# Substitutions in a minibinder against a glyoxalase superfamily protein

The target is a glyoxalase/bleomycin resistance protein/dioxygenase superfamily protein.

Target sequence: MSVQLNHTIVHSRDNRESATFLAHILGLEVGTEWGPFVPVETANGVTLDFATVPAESLTVQHYAFLLSEEEFDVAFAKIRSAKVPYFADPHGRHPGEINHNDGGRGVYFTDPNGHGMEIITRPYGYQEPDAA

Starting binder sequence: GLRVEEPLGLQVSSDPDITEAEAFAALRERIRERAERFYGAPIEDLTMTADYYRDGDDLWATVEESYTVPERQ

Modelled complex:
């Protein structure tokens, strides 16, 4: 058996609200609350356990999700319809843009907790041949 | 105090008949309660605006909110 990430905790101002937001954008299901967690499972079996924490305990993190091109179209349409601010870069210097890094598409947005969310269609490090 | 300003995308309701006035009141109450729980203190000067959209029966809003959190609890 090889090591696999099984689950991770997502710090949340409100666990159900945060889980519902991200699941909506990504086209995932909000699972049944279990203990302090509202879970959202990704297609490769990793569970995001959204847990409500107070302000002094919330640590902002970055979460990136690999989508097909078709899934990206749907997610990005939801981001635009919701008027959620989005950026081509992780630092907010290119608002209202997407990037084409690694021969695919990518975009960043902030969730209700301040987490930097990213959706991409190609893994980091994949490169198309140089067009020049 | 801490000044908080951030746009938020929130699911408001799955009620297809909810009015914008009802949605706004529900959002305002929910944002206050969430903020007071999160910061462990009453908040002050809450203002908000919301832009709504439907996805099926679900009403969603992008909310621009601002409020002040006292320095200590």
């Amino acid at each position: 058996m090889s090591v696999q990430l099984n689950h991770t905790i997502v710090h949340s101002r409100d666990n159900r609200e945060s889980a519902t937001f991200l699941a909506h954008i990504l086209g995932l299901e909000v699972g049944t609350e279990w203990g302090p967690f509202v879970p959202v499972e990704t297609a490769n079996g990793v569970t995001l356990d959204f847990a409500t924490v107070p302000a002094e305990s919330l640590t902002v993190q970055h979460y990136a999700f690999l989508l097909s091109e078709e899934e990206f179209d749907v997610a990005f349409a939801k981001i635009r319809s919701a008027k959620v601010p989005y950026f081509a870069d992780p630092h907010g210097r290119h608002p209202g843009e997407i990037n084409h890094n690694d021969g695919g598409r990518g975009v960043y947005f902030t969730d209700p907790n301040g987490h930097g969310m990213e959706i991409i269609t190609r893994p980091y490090g994949y490169q198309e041949p140089d067009a020049a | 105090g801490l000044r908080v300003e951030e746009p938020l995308g929130l699911q408001v309701s799955s009620d297809p008949d909810i009015t914008e006035a009802e949605a706004f009141a529900a959002l305002r109450e929910r944002i206050r309660e969430r903020a007071e729980r999160f910061y462990g203190a009453p908040i002050e000067d809450l203002t908000m605006t919301a832009d709504y959209y439907r996805d099926g029966d679900d009403l969603w809003a992008t909310v621009e909110e601002s409020y002040t959190v006292p320095e200590r609890q």

Every structure and binding outcome here is a prediction from a modeled interface, with nothing measured.

1. What happens on changing the binder's aspartate 55 to leucine, where a strand lies against target His24? Predicted binding is reduced, and the variant has no reliable pose. This spot may prefer a polar or acidic side chain.

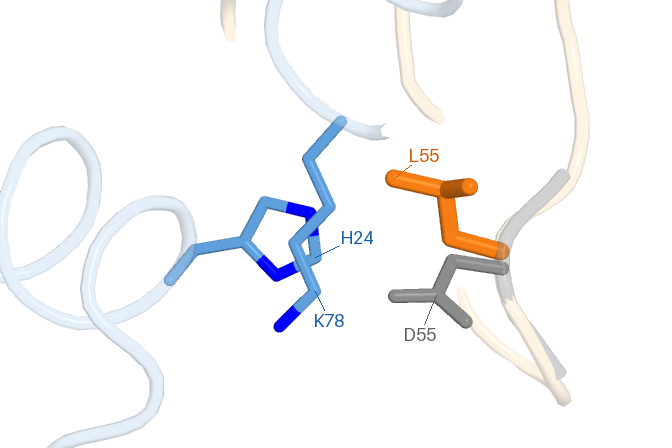
Aspartate 55 to leucine near target His24 and Lys78, with the old side chain gray, the new one orange and target residues blue. In every panel, a dashed line is a polar contact in that particular model; the text goes by what most predictions agree on, which may be fewer bonds.

2. How does leucine 10 to arginine fare, at a strand position touching target Glu17? It ranks lower than the starting design. No dependable pose emerges despite the opposite charges, suggesting that leucine's nonpolar packing matters more than a possible salt bridge.

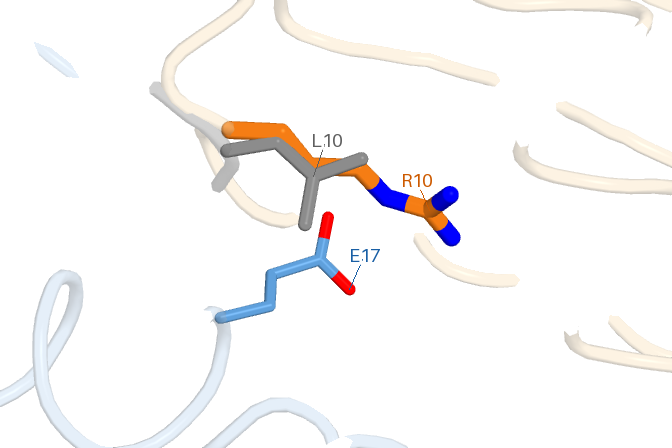
Leucine 10 to arginine beside target Glu17.

3. What comes of glycine 9 to phenylalanine, in a loop that grazes target Phe21? Predicted binding is essentially unchanged. The ring reaches target Phe21, His24, Ala82 and Val84, but binder Arg34 and Thr62 lose packing, perhaps canceling the gain.

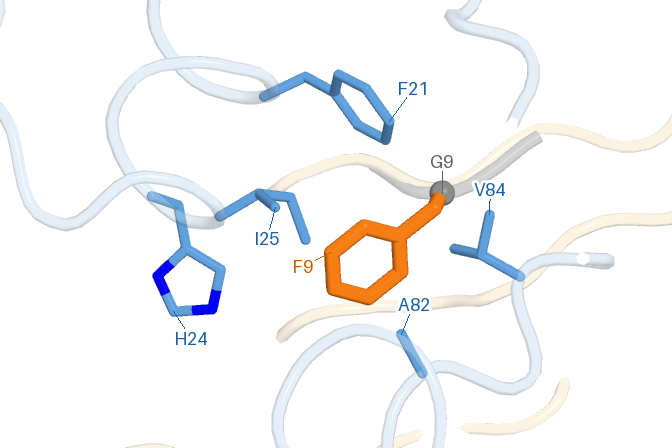
Glycine 9 to phenylalanine among target Phe21, His24, Ile25, Ala82 and Val84.

4. What about glutamine 11 to leucine, on the strand resting against target Thr20? The variant ranks higher and becomes the best design so far. Leucine keeps that contact and may suit threonine's methyl group better. Elsewhere, binder Glu5 gains a salt bridge to target Arg13, while binder Arg30 loses one to target Glu17.

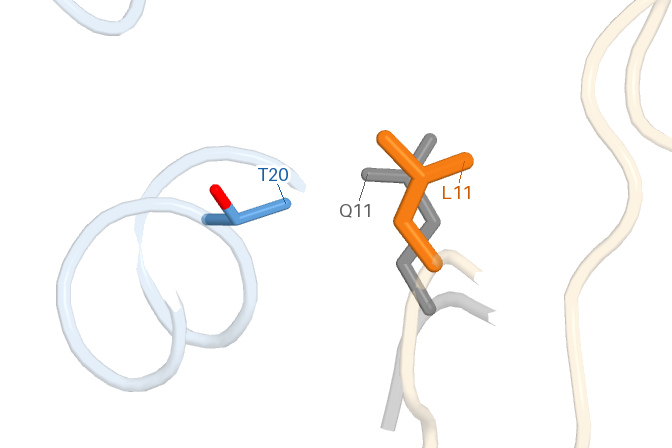
Glutamine 11 to leucine beside target Thr20.

5. What follows from combining proline 7 to glutamine, phenylalanine 38 to tryptophan, tyrosine 39 to glutamate and alanine 50 to valine? Loop residue Pro7 touches target Pro85, and strand residue Ala50 has no lasting contact. On the helix, Phe38 nestles among target Arg13, Val53, Pro54, Ala55 and Leu58, and Tyr39 meets Ala55. The predicted effect is strongly negative, with no convincing pose. Tryptophan may crowd its site, but no substitution is isolated.

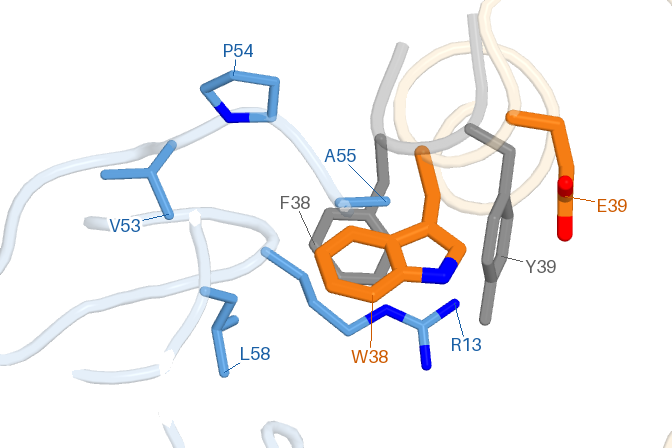
Phenylalanine 38 to tryptophan and tyrosine 39 to glutamate near target Arg13, Val53, Pro54, Ala55 and Leu58.

6. How does the loop take leucine 8 to proline with glycine 9 to proline? Leu8 leans on target Pro112, while Gly9 skims target Phe21, Ala82 and Val84. The pair ranks far lower and cannot be placed reliably. Proline restricts the backbone, so either change could disturb the loop in this sequence.

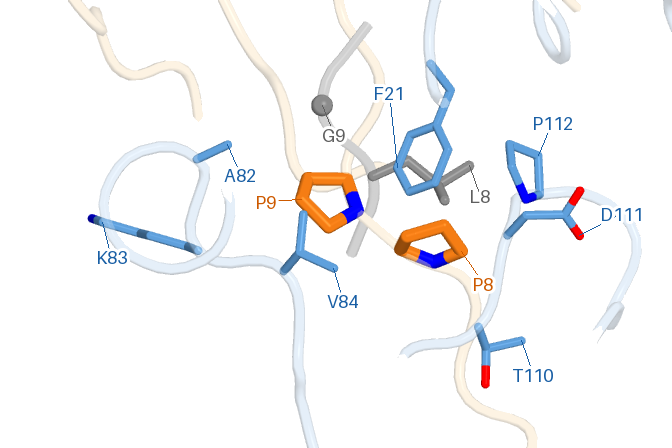
Leucine 8 to proline and glycine 9 to proline near target Phe21, Ala82, Val84 and Pro112.

7. What does leucine 8 to proline do alone, replacing the side chain against target Pro112? Predicted binding is greatly reduced, again without a trustworthy pose. This substitution is enough to account for the previous loss, possibly through lost packing or an altered loop shape.

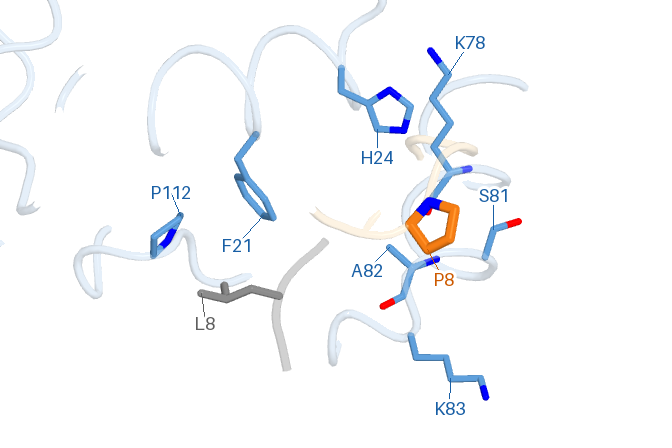
Leucine 8 to proline, laid onto the earlier design's pose, with target Phe21, His24, Ala82 and Pro112.

8. What results from arginine 34 to aspartate, aspartate 51 to serine, glutamate 65 to lysine and arginine 72 to aspartate? Helix residue Arg34 touches target Arg13 and forms a salt bridge with target Glu17. On the strands, Asp51 pairs with target Lys83 and Glu65 brushes target Arg13, while loop residue Arg72 has no steady partner. The set is computed to be highly unfavorable, and its pose is uncertain. Broken salt bridges and repulsion from target Glu17 are plausible causes.

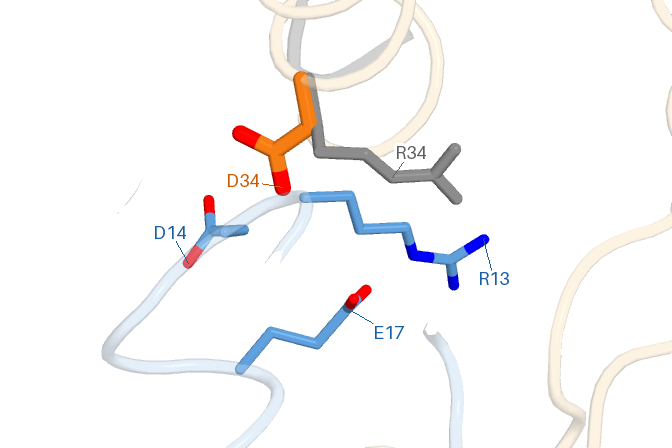
Arginine 34 to aspartate, laid onto the earlier design's pose, near target Arg13, Asp14 and Glu17.

9. How does alanine 50 to valine fare alone, at a strand position without lasting target contact? It ranks lower. Valine also stays off the target. Binder Glu6 replaces Glu5 in pairing with target Arg13, and binder Arg30 regains target Glu17, but these contacts do not explain the loss.

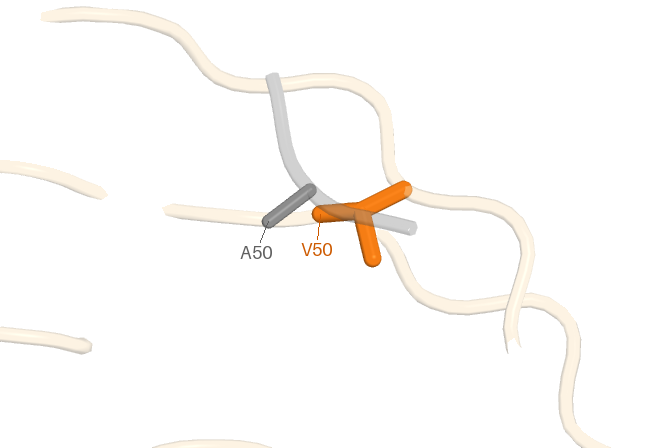
Alanine 50 to valine, with no target residue close enough to draw.

10. What is the effect of proline 7 to methionine, where the loop meets target Pro85? The variant ranks about level and is not kept. Methionine makes no steady contact, though gains elsewhere, including binder Leu10 against target Pro112, may compensate.

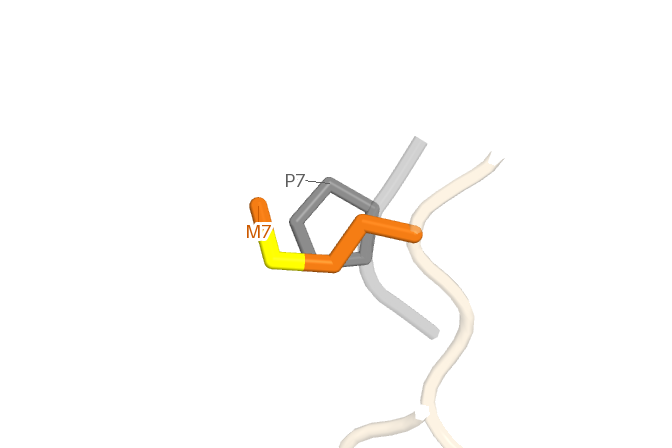
Proline 7 to methionine, with the old binder laid onto the new pose and no target residue near enough to draw.

11. What happens with glutamate 5 to isoleucine, glutamate 6 to tryptophan, glycine 9 to leucine and tryptophan 60 to threonine? On the strands, Glu5 pairs with target Arg13 and Trp60 covers target Thr20 and His24. In the loop, Glu6 grazes target Pro85, and Gly9 skims target Phe21, Ala82 and Val84. Predicted binding is sharply reduced, leaving no credible pose. Losing Trp60's broad ring may contribute, though the effects cannot be separated.

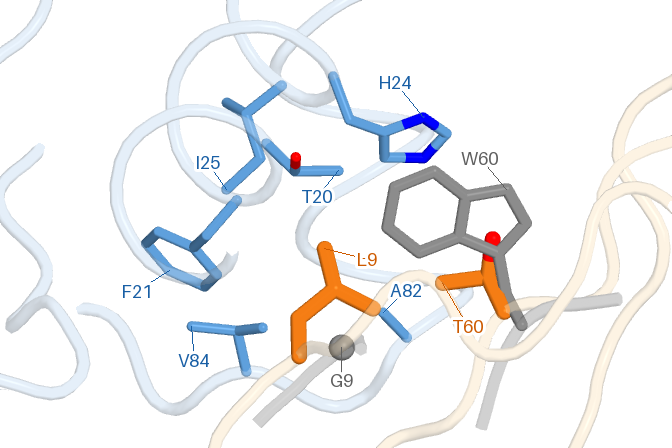
Glycine 9 to leucine and tryptophan 60 to threonine near target Thr20, Phe21, His24, Ala82 and Val84.

12. What about leucine 2 to lysine with glycine 9 to proline? Strand residue Leu2 has no regular partner, and Gly9 only brushes target Phe21, Ala82 and Val84. The predicted effect is positive, and both substitutions are carried forward. Pro9 packs against those residues and binder Leu8 gains target Asp111, although binder Asp51 loses its salt bridge. Proline may fill the nonpolar patch and steady the loop, but Lys2 could contribute too.

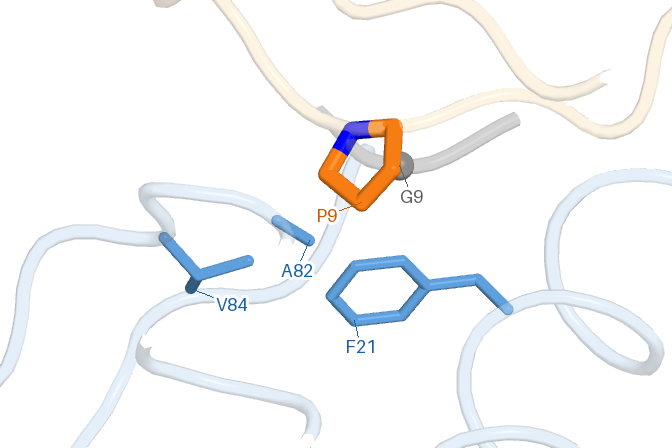
Glycine 9 to proline beside target Phe21, Ala82 and Val84.

13. How does leucine 8 to proline fare alongside threonine 47 to arginine? Leu8 now touches target Val84, Asp111 and Pro112, while strand residue Thr47 lacks a stable contact. The variant ranks far lower, with its placement unresolved. Earlier results point toward Pro8, though Arg47 is not tested alone.

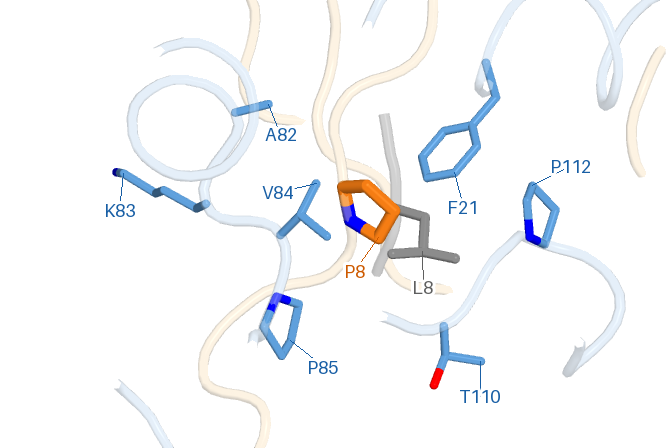
Leucine 8 to proline, laid onto the earlier design's pose, near target Val84, Pro85, Thr110 and Pro112.

14. What comes of glutamate 5 to glutamine, glutamate 6 to tyrosine, leucine 11 to phenylalanine and tyrosine 39 to leucine? In order, the old residues pair with target Arg13, graze Pro85, touch Thr20 and touch Ala55. Predicted binding is about unchanged, so the best design so far stands. Gln5 hydrogen-bonds to target Arg13, Tyr6 to the backbone of target Thr110 and Asp111, and Phe11 keeps target Thr20. The lost salt bridge and Leu39's fainter contact may offset the gains.

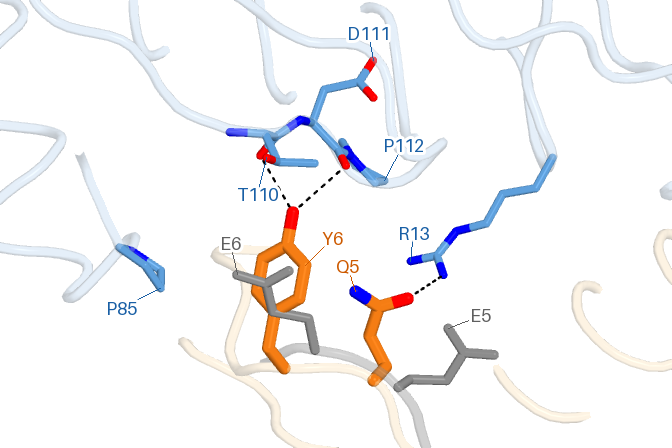
Glutamate 6 to tyrosine and glutamate 5 to glutamine near target Arg13, Pro85, Thr110 and Asp111.

15. What follows from proline 9 to methionine, phenylalanine 38 to glutamine, tryptophan 60 to glutamine and threonine 62 to tryptophan? Pro9 sits on target Phe21, Ala82 and Val84, and Phe38 on target Arg13, Pro54, Ala55 and Leu58. Trp60 covers target Thr20 and His24, and its strand neighbor Thr62 skims target Ala82. The combination is computed to be very unfavorable and yields no reliable pose. Swapping two aromatic rings for polar side chains is a likely but unisolated cause.

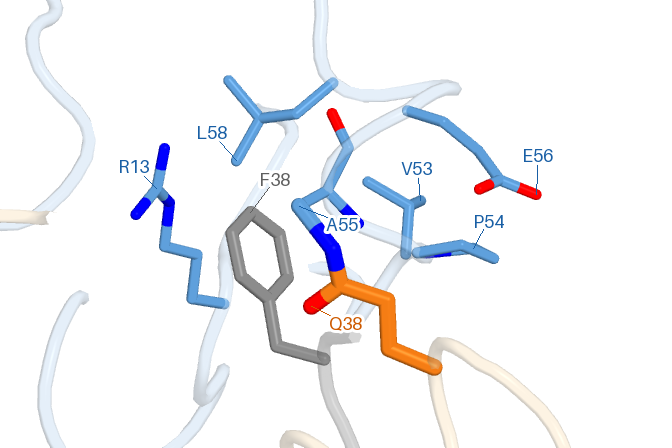
Phenylalanine 38 to glutamine near target Arg13, Pro54, Ala55 and Leu58.

16. What does leucine 8 to proline do by itself in the best design so far, where Leu8 meets target Val84, Asp111 and Pro112? The predicted effect is strongly negative, and the pose is uncertain. Even without Arg47, this version of the binder seems unable to accommodate the change.

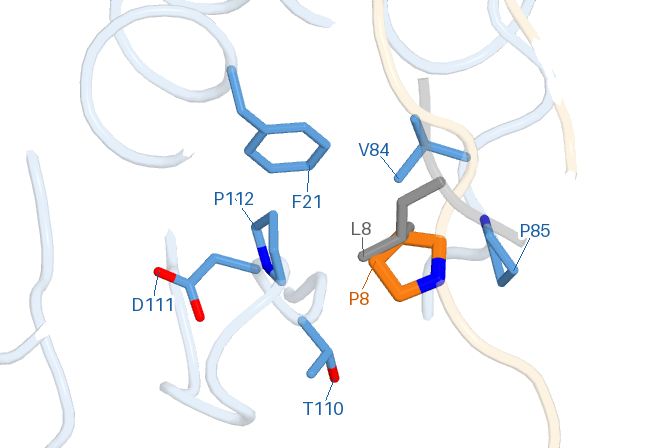
Leucine 8 to proline near target Val84, Asp111 and Pro112.

17. How does leucine 8 to proline fare with serine 13 to proline, serine 14 to leucine and alanine 26 to leucine? Leu8 touches target Val84, Asp111 and Pro112, while binder Ser13 (strand), Ser14 (loop) and Ala26 (helix) have no lasting contacts. Predicted binding is greatly improved, and all four are kept. Pro8 lies against target Thr110, Asp111 and Pro112. Pro13 reaches target Thr20 and Leu11 gains target Phe21, while Pro9 leaves target Phe21 and Ala82. This suggests that the segment slides along the target into a position that suits Pro8, though no single substitution can be credited.

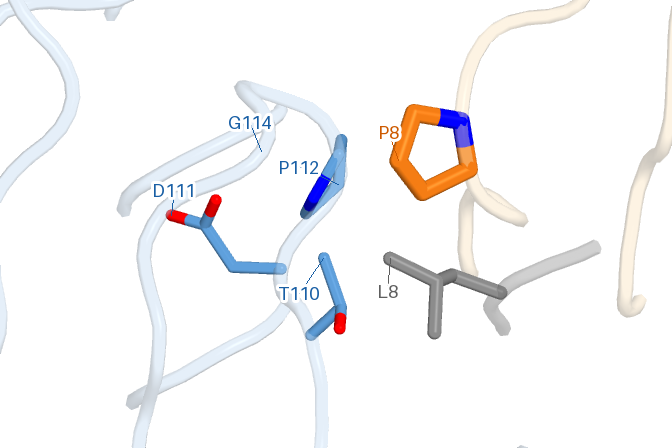
Leucine 8 to proline, with the old binder laid onto the new pose, near target Thr110, Asp111, Pro112 and Gly114.

Variant 17 is the best overall, with predicted binding far above the start: GKRVEEPPPLLVPLDPDITEAEAFALLRERIRERAERFYGAPIEDLTMTADYYRDGDDLWATVEESYTVPERQ

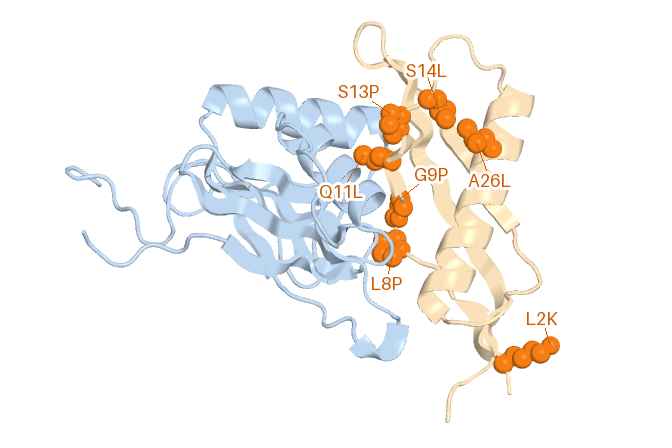
The whole final complex, with the target pale blue, the binder pale orange and side chains that differ from the start as orange spheres.

The predictions favor nonpolar side chains along the binder's second strand: Leu10 against target Glu17 and Pro112, Leu11 in the patch of target Phe21, Ile25, Ala82 and Val84, and Pro13 on target Thr20. Aromatic rings appear to anchor the rest. Binder Phe38 sits among target Arg13, Val53, Pro54, Ala55 and Leu58, with a backbone hydrogen bond to Ala55, while binder Trp60 and Tyr53 meet target His24. Complementary charges complete the modeled interface, with binder Arg34, Arg37, Arg72 and Asp55 pairing with target Glu17, Asp14, Glu56 and Lys78, respectively.

The predictions disfavor arginine at binder position 10, leucine at 55, valine at 50, and the combinations that replace Arg34, Phe38 or Trp60. Extra contacts, as with phenylalanine at 9, need not bring a gain. Proline at 8 is favored only in the variant that also changes positions 13, 14 and 26, so it is best judged together with the surrounding sequence.